The target is a lipocalin-like domain-containing protein from Maribacter.

Target sequence: MRYLFPFLFVMLLGCTDDDLNGDVIIHDIIGKWQLEATKISPGGIVDWTFVDDGVVYEFSKDGTLQLSKWEGCKAPVNGTFAIGEERLYLRFLCNSELYEPVYLISFEESKLILGFLGCIEECSYRFKKID

Starting minibinder sequence: DEDERPRRFRIRLTYQIDDGEKETIIIPIRGSIDDVLDAILDALSERLSPEIVEKIREKLEREEPRKIERLKELIREYGGSGAPIILNMNFPNV

Predicted complex (target, then binder):
């Protein structure tokens, strides 16, 4: 019996490590982040526009979220978040109405980048860490 | 493919005519997704002259039909989220 090759072949089929980036993203988002720039396109390529006194998002280890403000809501806004498949799911109440926006989430040079999935062209939001 | 049911949805429309100021309006929609273009044009007609609204209609129907179809797709997918669907438009030379 000389099937030493089958054991090496079977080990190559273990693909559970592909999800490690999701766990790292969750850990990296914890803390306070302040909006510093937006990229809002009506079509075509646009540059980042700086934001003065941007909203602060706080992500806690227990899955809770606080927003320093949200248009039309009593501040601060409290809710929850979840991350899966490079998406950030927020959930909060504003004037007794449920809001559940969804973003693409990524990091670039220690900045948090959120891309709103309810935007026709591009609505990207860049946050700096401020904890 | 399921129809998004009578959960009300909103469009946050930001538009700019020529070099004018950007304007933002919230358009509540309580009906068929197929009527979304008419709802947008009706909201704009309350603020803009008929001549400008006609040029906007032509641009959206003839030059950017994919934008309207994409708007309908996003409403089907995210219209129930409570957060408005965001639409930004520039109309130079109007």
């Amino acid at each position: 019996m000389r099937y030493l090759f089958p054991f090496l072949f079977v080990m190559l089929l273990g693909c559970t490590d592909d999800d490690l980036n999701g766990d790292v993203i969750i850990h990296d988002i914890i803390g306070k982040w302040q909006l510093e720039a937006t990229k809002i396109s009506p079509g075509g390529i646009v540059d980042w526009t700086f934001v003065d006194d941007g909203v602060v998002y706080e992500f806690s280890k227990d899955g809770t979220l606080q927003l320093s403000k949200w248009e039309g809501c009593k501040a601060p806004v409290n809710g929850t978040f979840a991350i899966g498949e490079e998406r950030l799911y927020l959930r909060f109440l504003c004037n007794s109405e449920l809001y559940e926006p969804v973003y693409l989430i990524s990091f670039e040079e220690s900045k948090l980048i959120l891309g709103f999935l309810g935007c026709i062209e591009e609505c990207s939001y860049r946050f700096k860490k401020i904890d | 493919d399921e129809d998004e049911r009578p959960r009300r949805f909103r469009i946050r429309l930001t538009y700019q005519i020529d070099d004018g100021e950007k304007e933002t309006i919230i358009i509540p929609i309580r009906g068929s997704i197929d009527d979304v273009l008419d709802a947008i044009l009706d909201a704009l007609s309350e603020r803009l002259s008929p001549e400008i609204v006609e040029k906007i209609r032509e641009k959206l129907e003839r030059e950017e039909p994919r934008k309207i179809e994409r708007l309908k797709e996003l409403i089907r997918e995210y219209g129930g989220s409570g957060a408005p669907i965001i639409l930004n438009m520039n109309f130079p030379n109007v």

All structures and binding effects here are computed predictions, not laboratory measurements.

What does S81->V do to a binder loop residue whose backbone hydrogen-bonds to that of the target's E100? The design ranks lower. Valine rests against the target's E97 and the backbone bond is gone, so a purely nonpolar side chain may settle this loop differently.

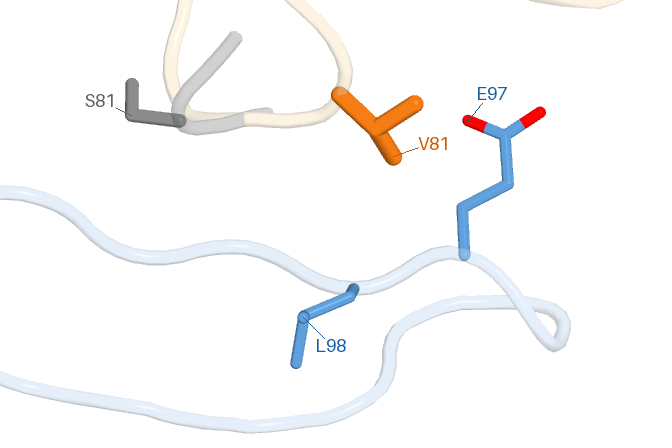
S81->V near target E97 and L98, with the old side chain gray, the new one orange and target residues blue. Here and below, any dashes link polar atoms that lie close in one sampled model; the text counts only contacts that most of the models share.

Next door, binder G82 only grazes the target's L98 and Y99, so what follows from G82->K? A large predicted loss, with no reliable placement of the binder. The loop may need a backbone conformation that glycine adopts more easily.

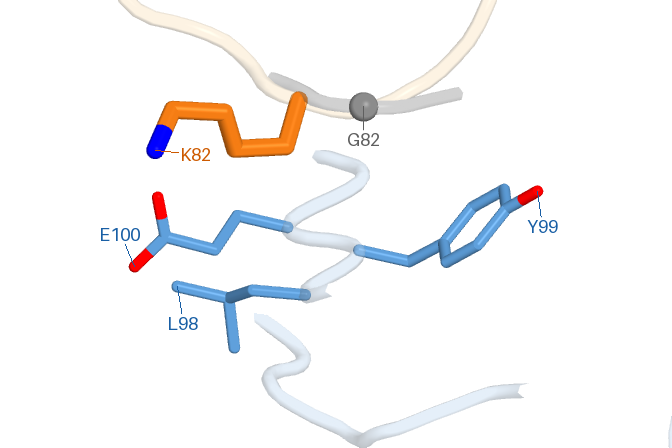
G82->K with target L98, Y99 and E100.

How about N88->P, where asparagine in the binder's third strand lies against the target's P42? The modelled interaction gets stronger, and the change is kept. Proline reaches target I40 and S41 as well as P42, and its rigid, nonpolar ring probably suits that patch. Elsewhere, binder R8 gains a hydrogen bond to the target's L98 backbone, while binder R10 loses one to Y99.

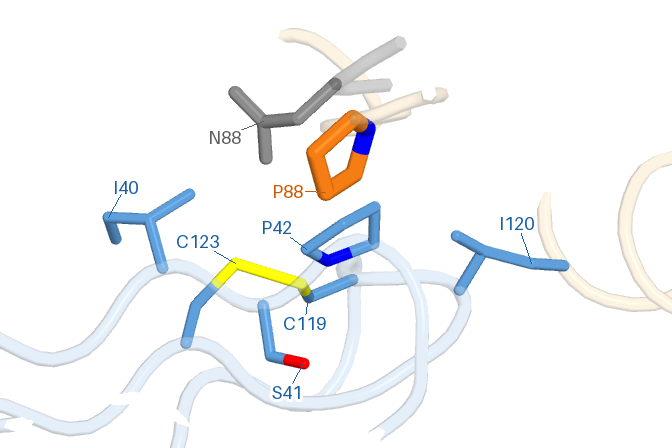
N88->P with target I40, S41, P42 and C119.

With R10, in the binder's first strand, now just brushing the target's Y99, what comes of R10->L? It ranks below the best design so far. Leucine finds no lasting contact, and the bond from binder R8 to target L98 disappears. This edge may favor a long polar side chain.

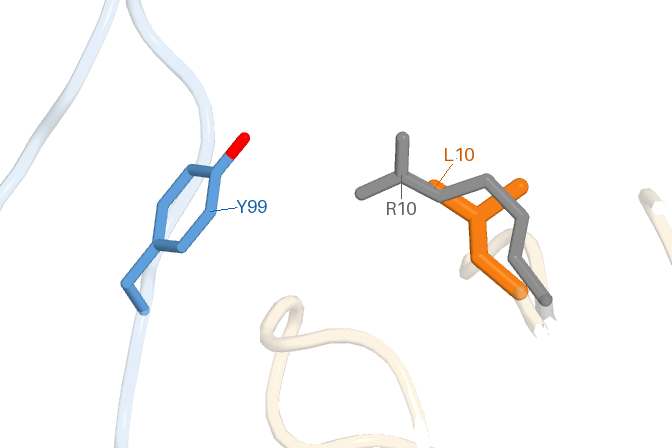
R10->L with target Y99.

Binder S81 still pairs its backbone with the target's E100, so how does S81->T fare? This is a predicted gain, and it carries forward. Threonine preserves the backbone bond and also nestles against E100, while binder R10 regains its bond to target Y99. Valine has much the same shape, which suggests that threonine's hydroxyl matters.

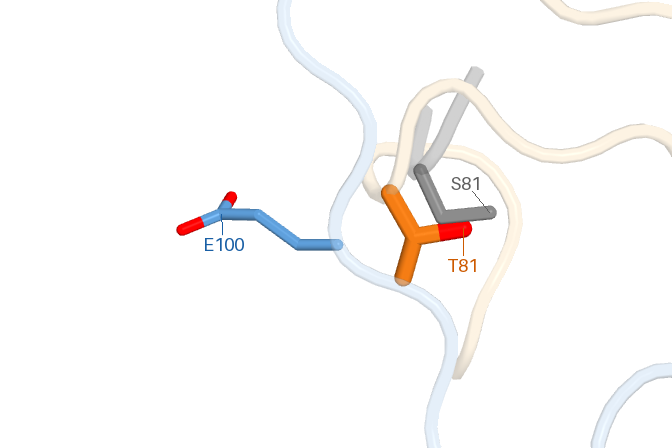
S81->T with target E100.

What happens with R12->K + K67->V + I86->T? In the binder, R12 forms a salt bridge with target E71, and K67, in the third helix, bonds to the P42 backbone and touches I120. Binder I86, in the third strand, lies on target F116, C119 and C123 and pairs its backbone with G118 and I120.

The combination is expected to reduce affinity. K12 and V67 hardly reach the target, while T86 retains isoleucine's contacts. The lost polar bonds could be responsible, as could a hydroxyl on a nonpolar patch, but this step cannot separate them.

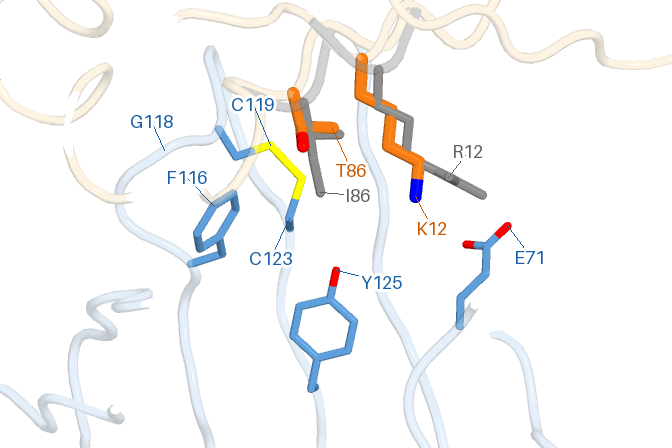
I86->T and R12->K with target E71, F116, C119 and C123.

What about P84->K, at a binder loop proline that only skims the target's F116 and G118? The design ranks far lower and has no dependable bound arrangement. Proline may hold the loop in shape as it leads into the third strand.

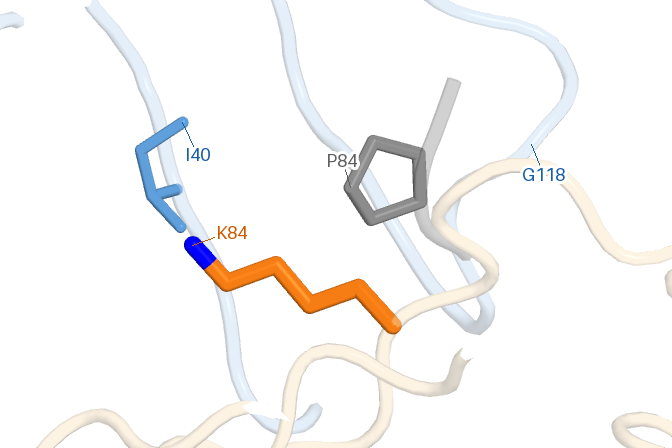
P84->K, overlaid on the earlier pose, with target I40 and G118.

Where does R70->L + I85->L + I86->M lead? The binder's helical R70 touches target I120 and bonds to its backbone, I85 sits on G118, and I86 covers F116, C119 and C123. Together the changes are predicted to impair binding. The new residues keep the same partners, but L70 cannot make arginine's hydrogen bond, and binder A83 leaves target F116. Either loss may contribute.

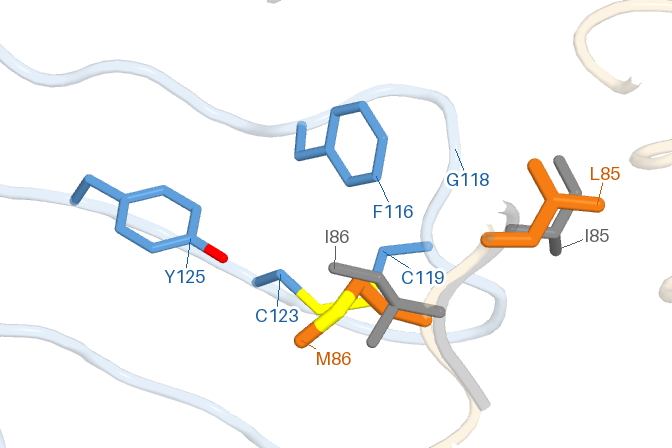
I86->M and I85->L with target F116, G118, C119 and C123.

Binder L87, in the third strand, leans on the target's I120; what is the effect of L87->K? The predicted loss is large, and no credible pose emerges. A charge probably fits poorly where leucine meets a hydrophobic side chain.

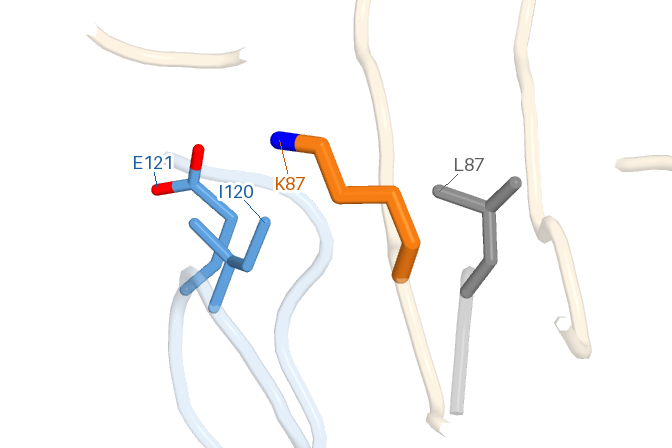
L87->K with target I120 and E121.

And what of I68->M + L74->K + I85->L? In the binder's third helix, I68 has no regular target contact and L74 rests on target C119 and I120, while I85 in the strand sits on G118. This set ranks higher and becomes the best design so far.

K74 still touches I120 and adds a hydrogen bond to the target's L117 backbone. M68 stays clear of the target, and L85 remains on G118. Lysine's nonpolar stem and bonding tip offer a plausible explanation, though none of these changes is tested alone.

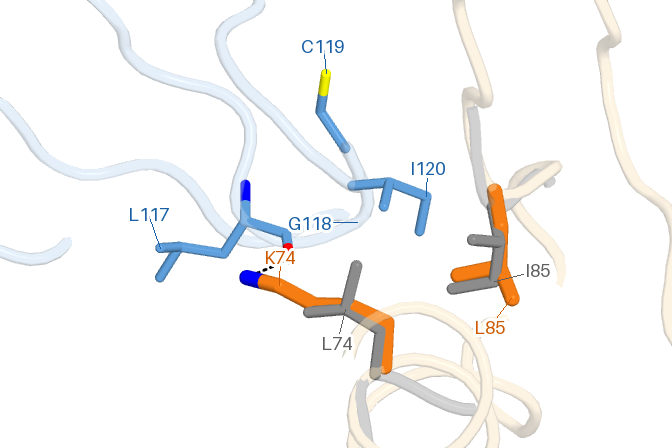
L74->K and I85->L with target L117, G118, C119 and I120.

On this new background, with binder L87 still against target I120, how does L87->K behave? Again it ranks far lower, with no trustworthy pose. The repeat supports the inference that this spot tolerates charge badly.

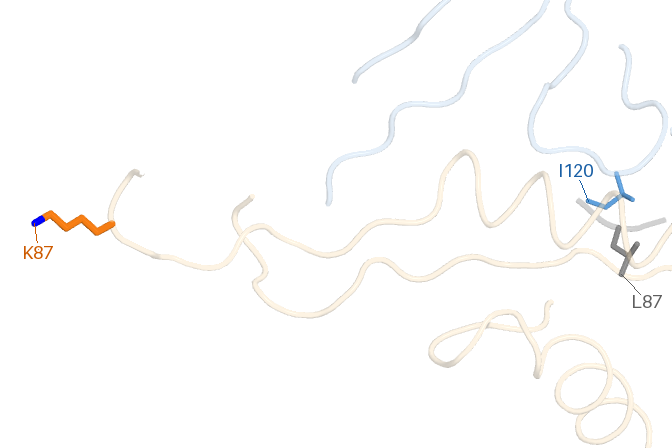
L87->K, overlaid on the earlier pose, with target I120.

What does R12->Y do at the binder's salt bridge to target E71? It is expected to reduce affinity sharply, and the binder cannot be placed with confidence. Tyrosine has no positive charge to offer the glutamate, and its ring may also be hard to accommodate.

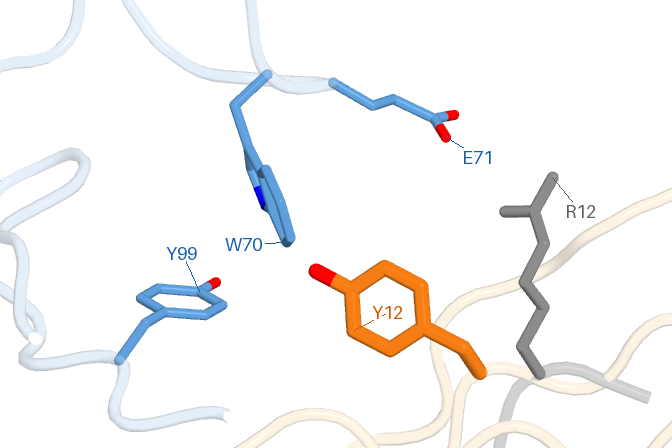
R12->Y with target W70, E71 and Y99.

At the end of the binder's third strand, N90 touches target P42, so what does N90->F bring? The modelled interaction gets much weaker. Phenylalanine still meets P42, while binder K67 loses touch with target E121. The contacts leave so large a drop mostly unexplained.

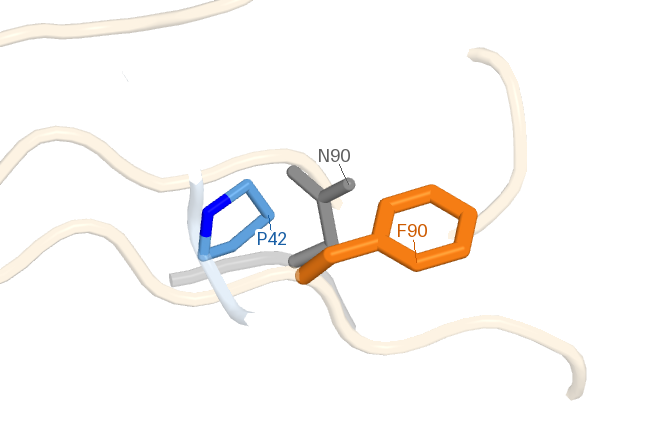
N90->F with target P42.

How does R12->I + K74->I + L87->Q play out, given that these binder residues respectively pair with target E71, bond to the L117 backbone and lean on I120? The result is a large predicted loss. I12 makes no lasting contact, and I74 touches G118 and I120 without the L117 bond. Q87 bonds to the backbones of target G118 and I120, but binder I86 loses its own bond to I120 and its contact with C119. The new bonds apparently fail to offset these losses, and no single change can be blamed.

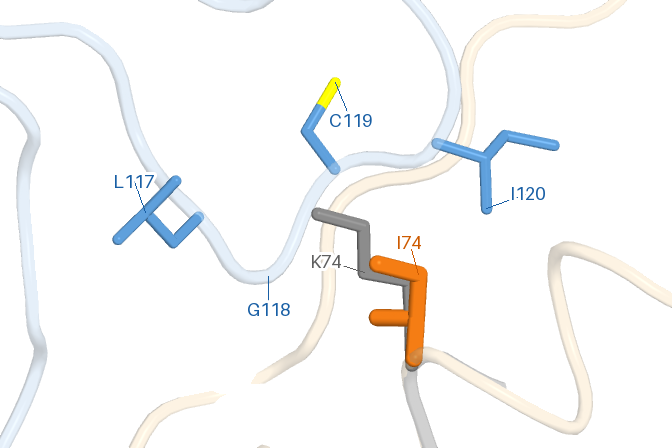
K74->I with target L117, G118, C119 and I120.

What should we expect from R8->Y + L85->K + P88->R? Binder R8 now scarcely reaches target E97, L85 sits on G118, and P88 covers I40, S41, P42 and C119. The design ranks far lower, and its pose shifts.

Y8 has no steady partner, K85 forms a salt bridge with target E100, and binder T81 lets go of E100. R88 bonds to target Y125 and makes the contacts previously seen for binder I86, which suggests that the strand has slipped out of register.

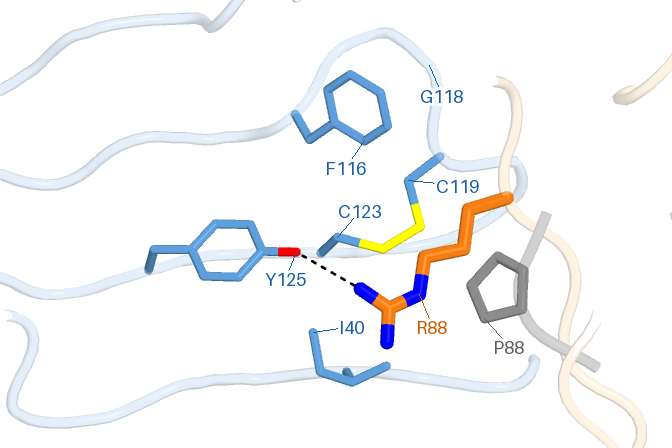
P88->R, with the old binder overlaid on the new pose, near target F116, G118, C123 and Y125.

What about K74->H alone, where the binder's lysine touches target I120 and bonds to the L117 backbone? It is predicted to impair binding severely. Histidine lies on G118 and I120 and bonds to the C119 backbone instead. Like leucine and isoleucine here, it misses L117, so lysine's reach and charged tip seem to matter.

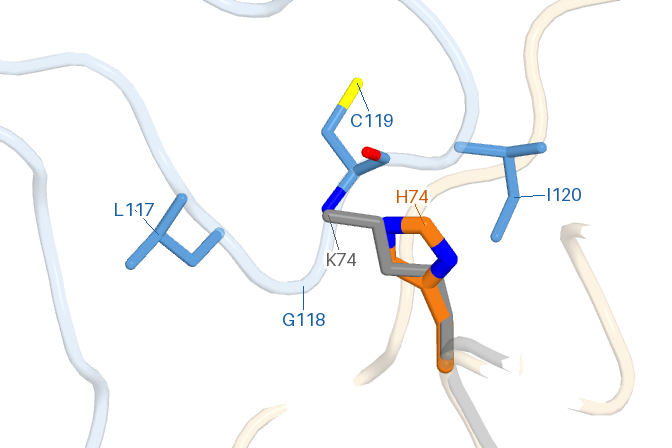
K74->H with target L117, G118, C119 and I120.

How does N90->P work out, at the binder asparagine beside target P42? The modelled interaction weakens greatly. Proline stays against P42, while binder Y78 loses contact with target G118. Phenylalanine also fares badly here, so asparagine's polar amide may be important, though the contacts do not show how.

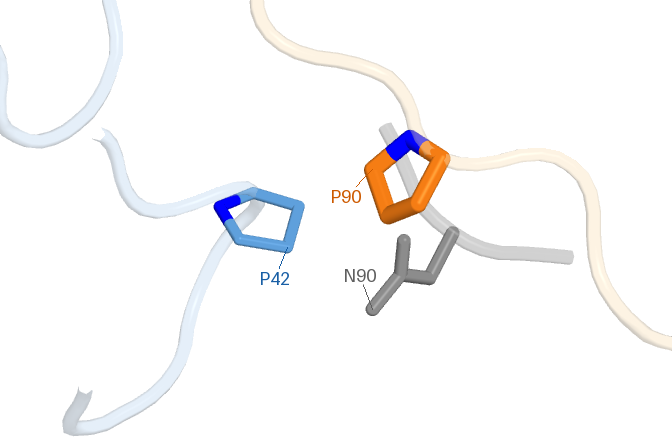
N90->P with target P42.

The best design overall carries I68->M + L74->K + S81->T + I85->L + N88->P. It ranks far above the start, and its interface is predicted with confidence.

Final sequence: DEDERPRRFRIRLTYQIDDGEKETIIIPIRGSIDDVLDAILDALSERLSPEIVEKIREKLEREEPRKMERLKEKIREYGGTGAPLILPMNFPNV

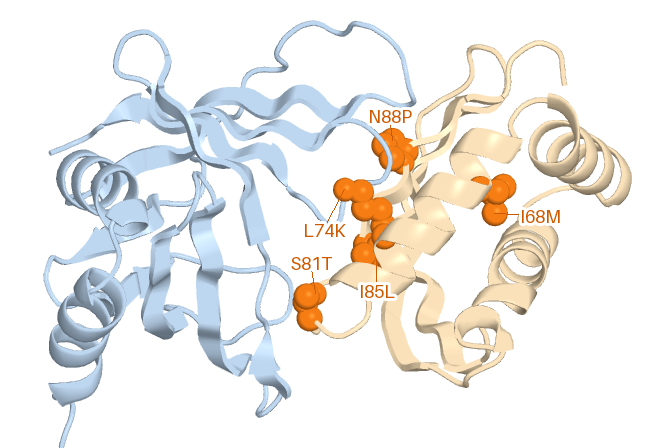
The final complex, with the target pale blue, the binder pale orange and side chains that differ from the start as orange spheres.

What, then, does this target want? The predictions favor a binder built around the target's F116 to C123 stretch. Binder I86 pairs its backbone with target G118 and I120 while its hydrophobic side chain covers F116, C119 and C123, flanked by leucines at 85 and 87. From the binder's helix, R70, L71 and K74 surround target I120, with R70 also pairing with E121 and K74 reaching the L117 backbone. Binder K67 bonds to the target's P42 backbone, and Y78 lies across V102 and L117.

Around that core, the predictions favor proline at binder position 88 against target I40 to P42, asparagine at 90, threonine at 81 beside E100, and arginines at 10 and 12 facing Y99 and E71. They argue against lysine at binder positions 82, 84 and 87, against giving up the E71 salt bridge or the L117 bond, and against combinations that disturb the third strand's backbone pairing.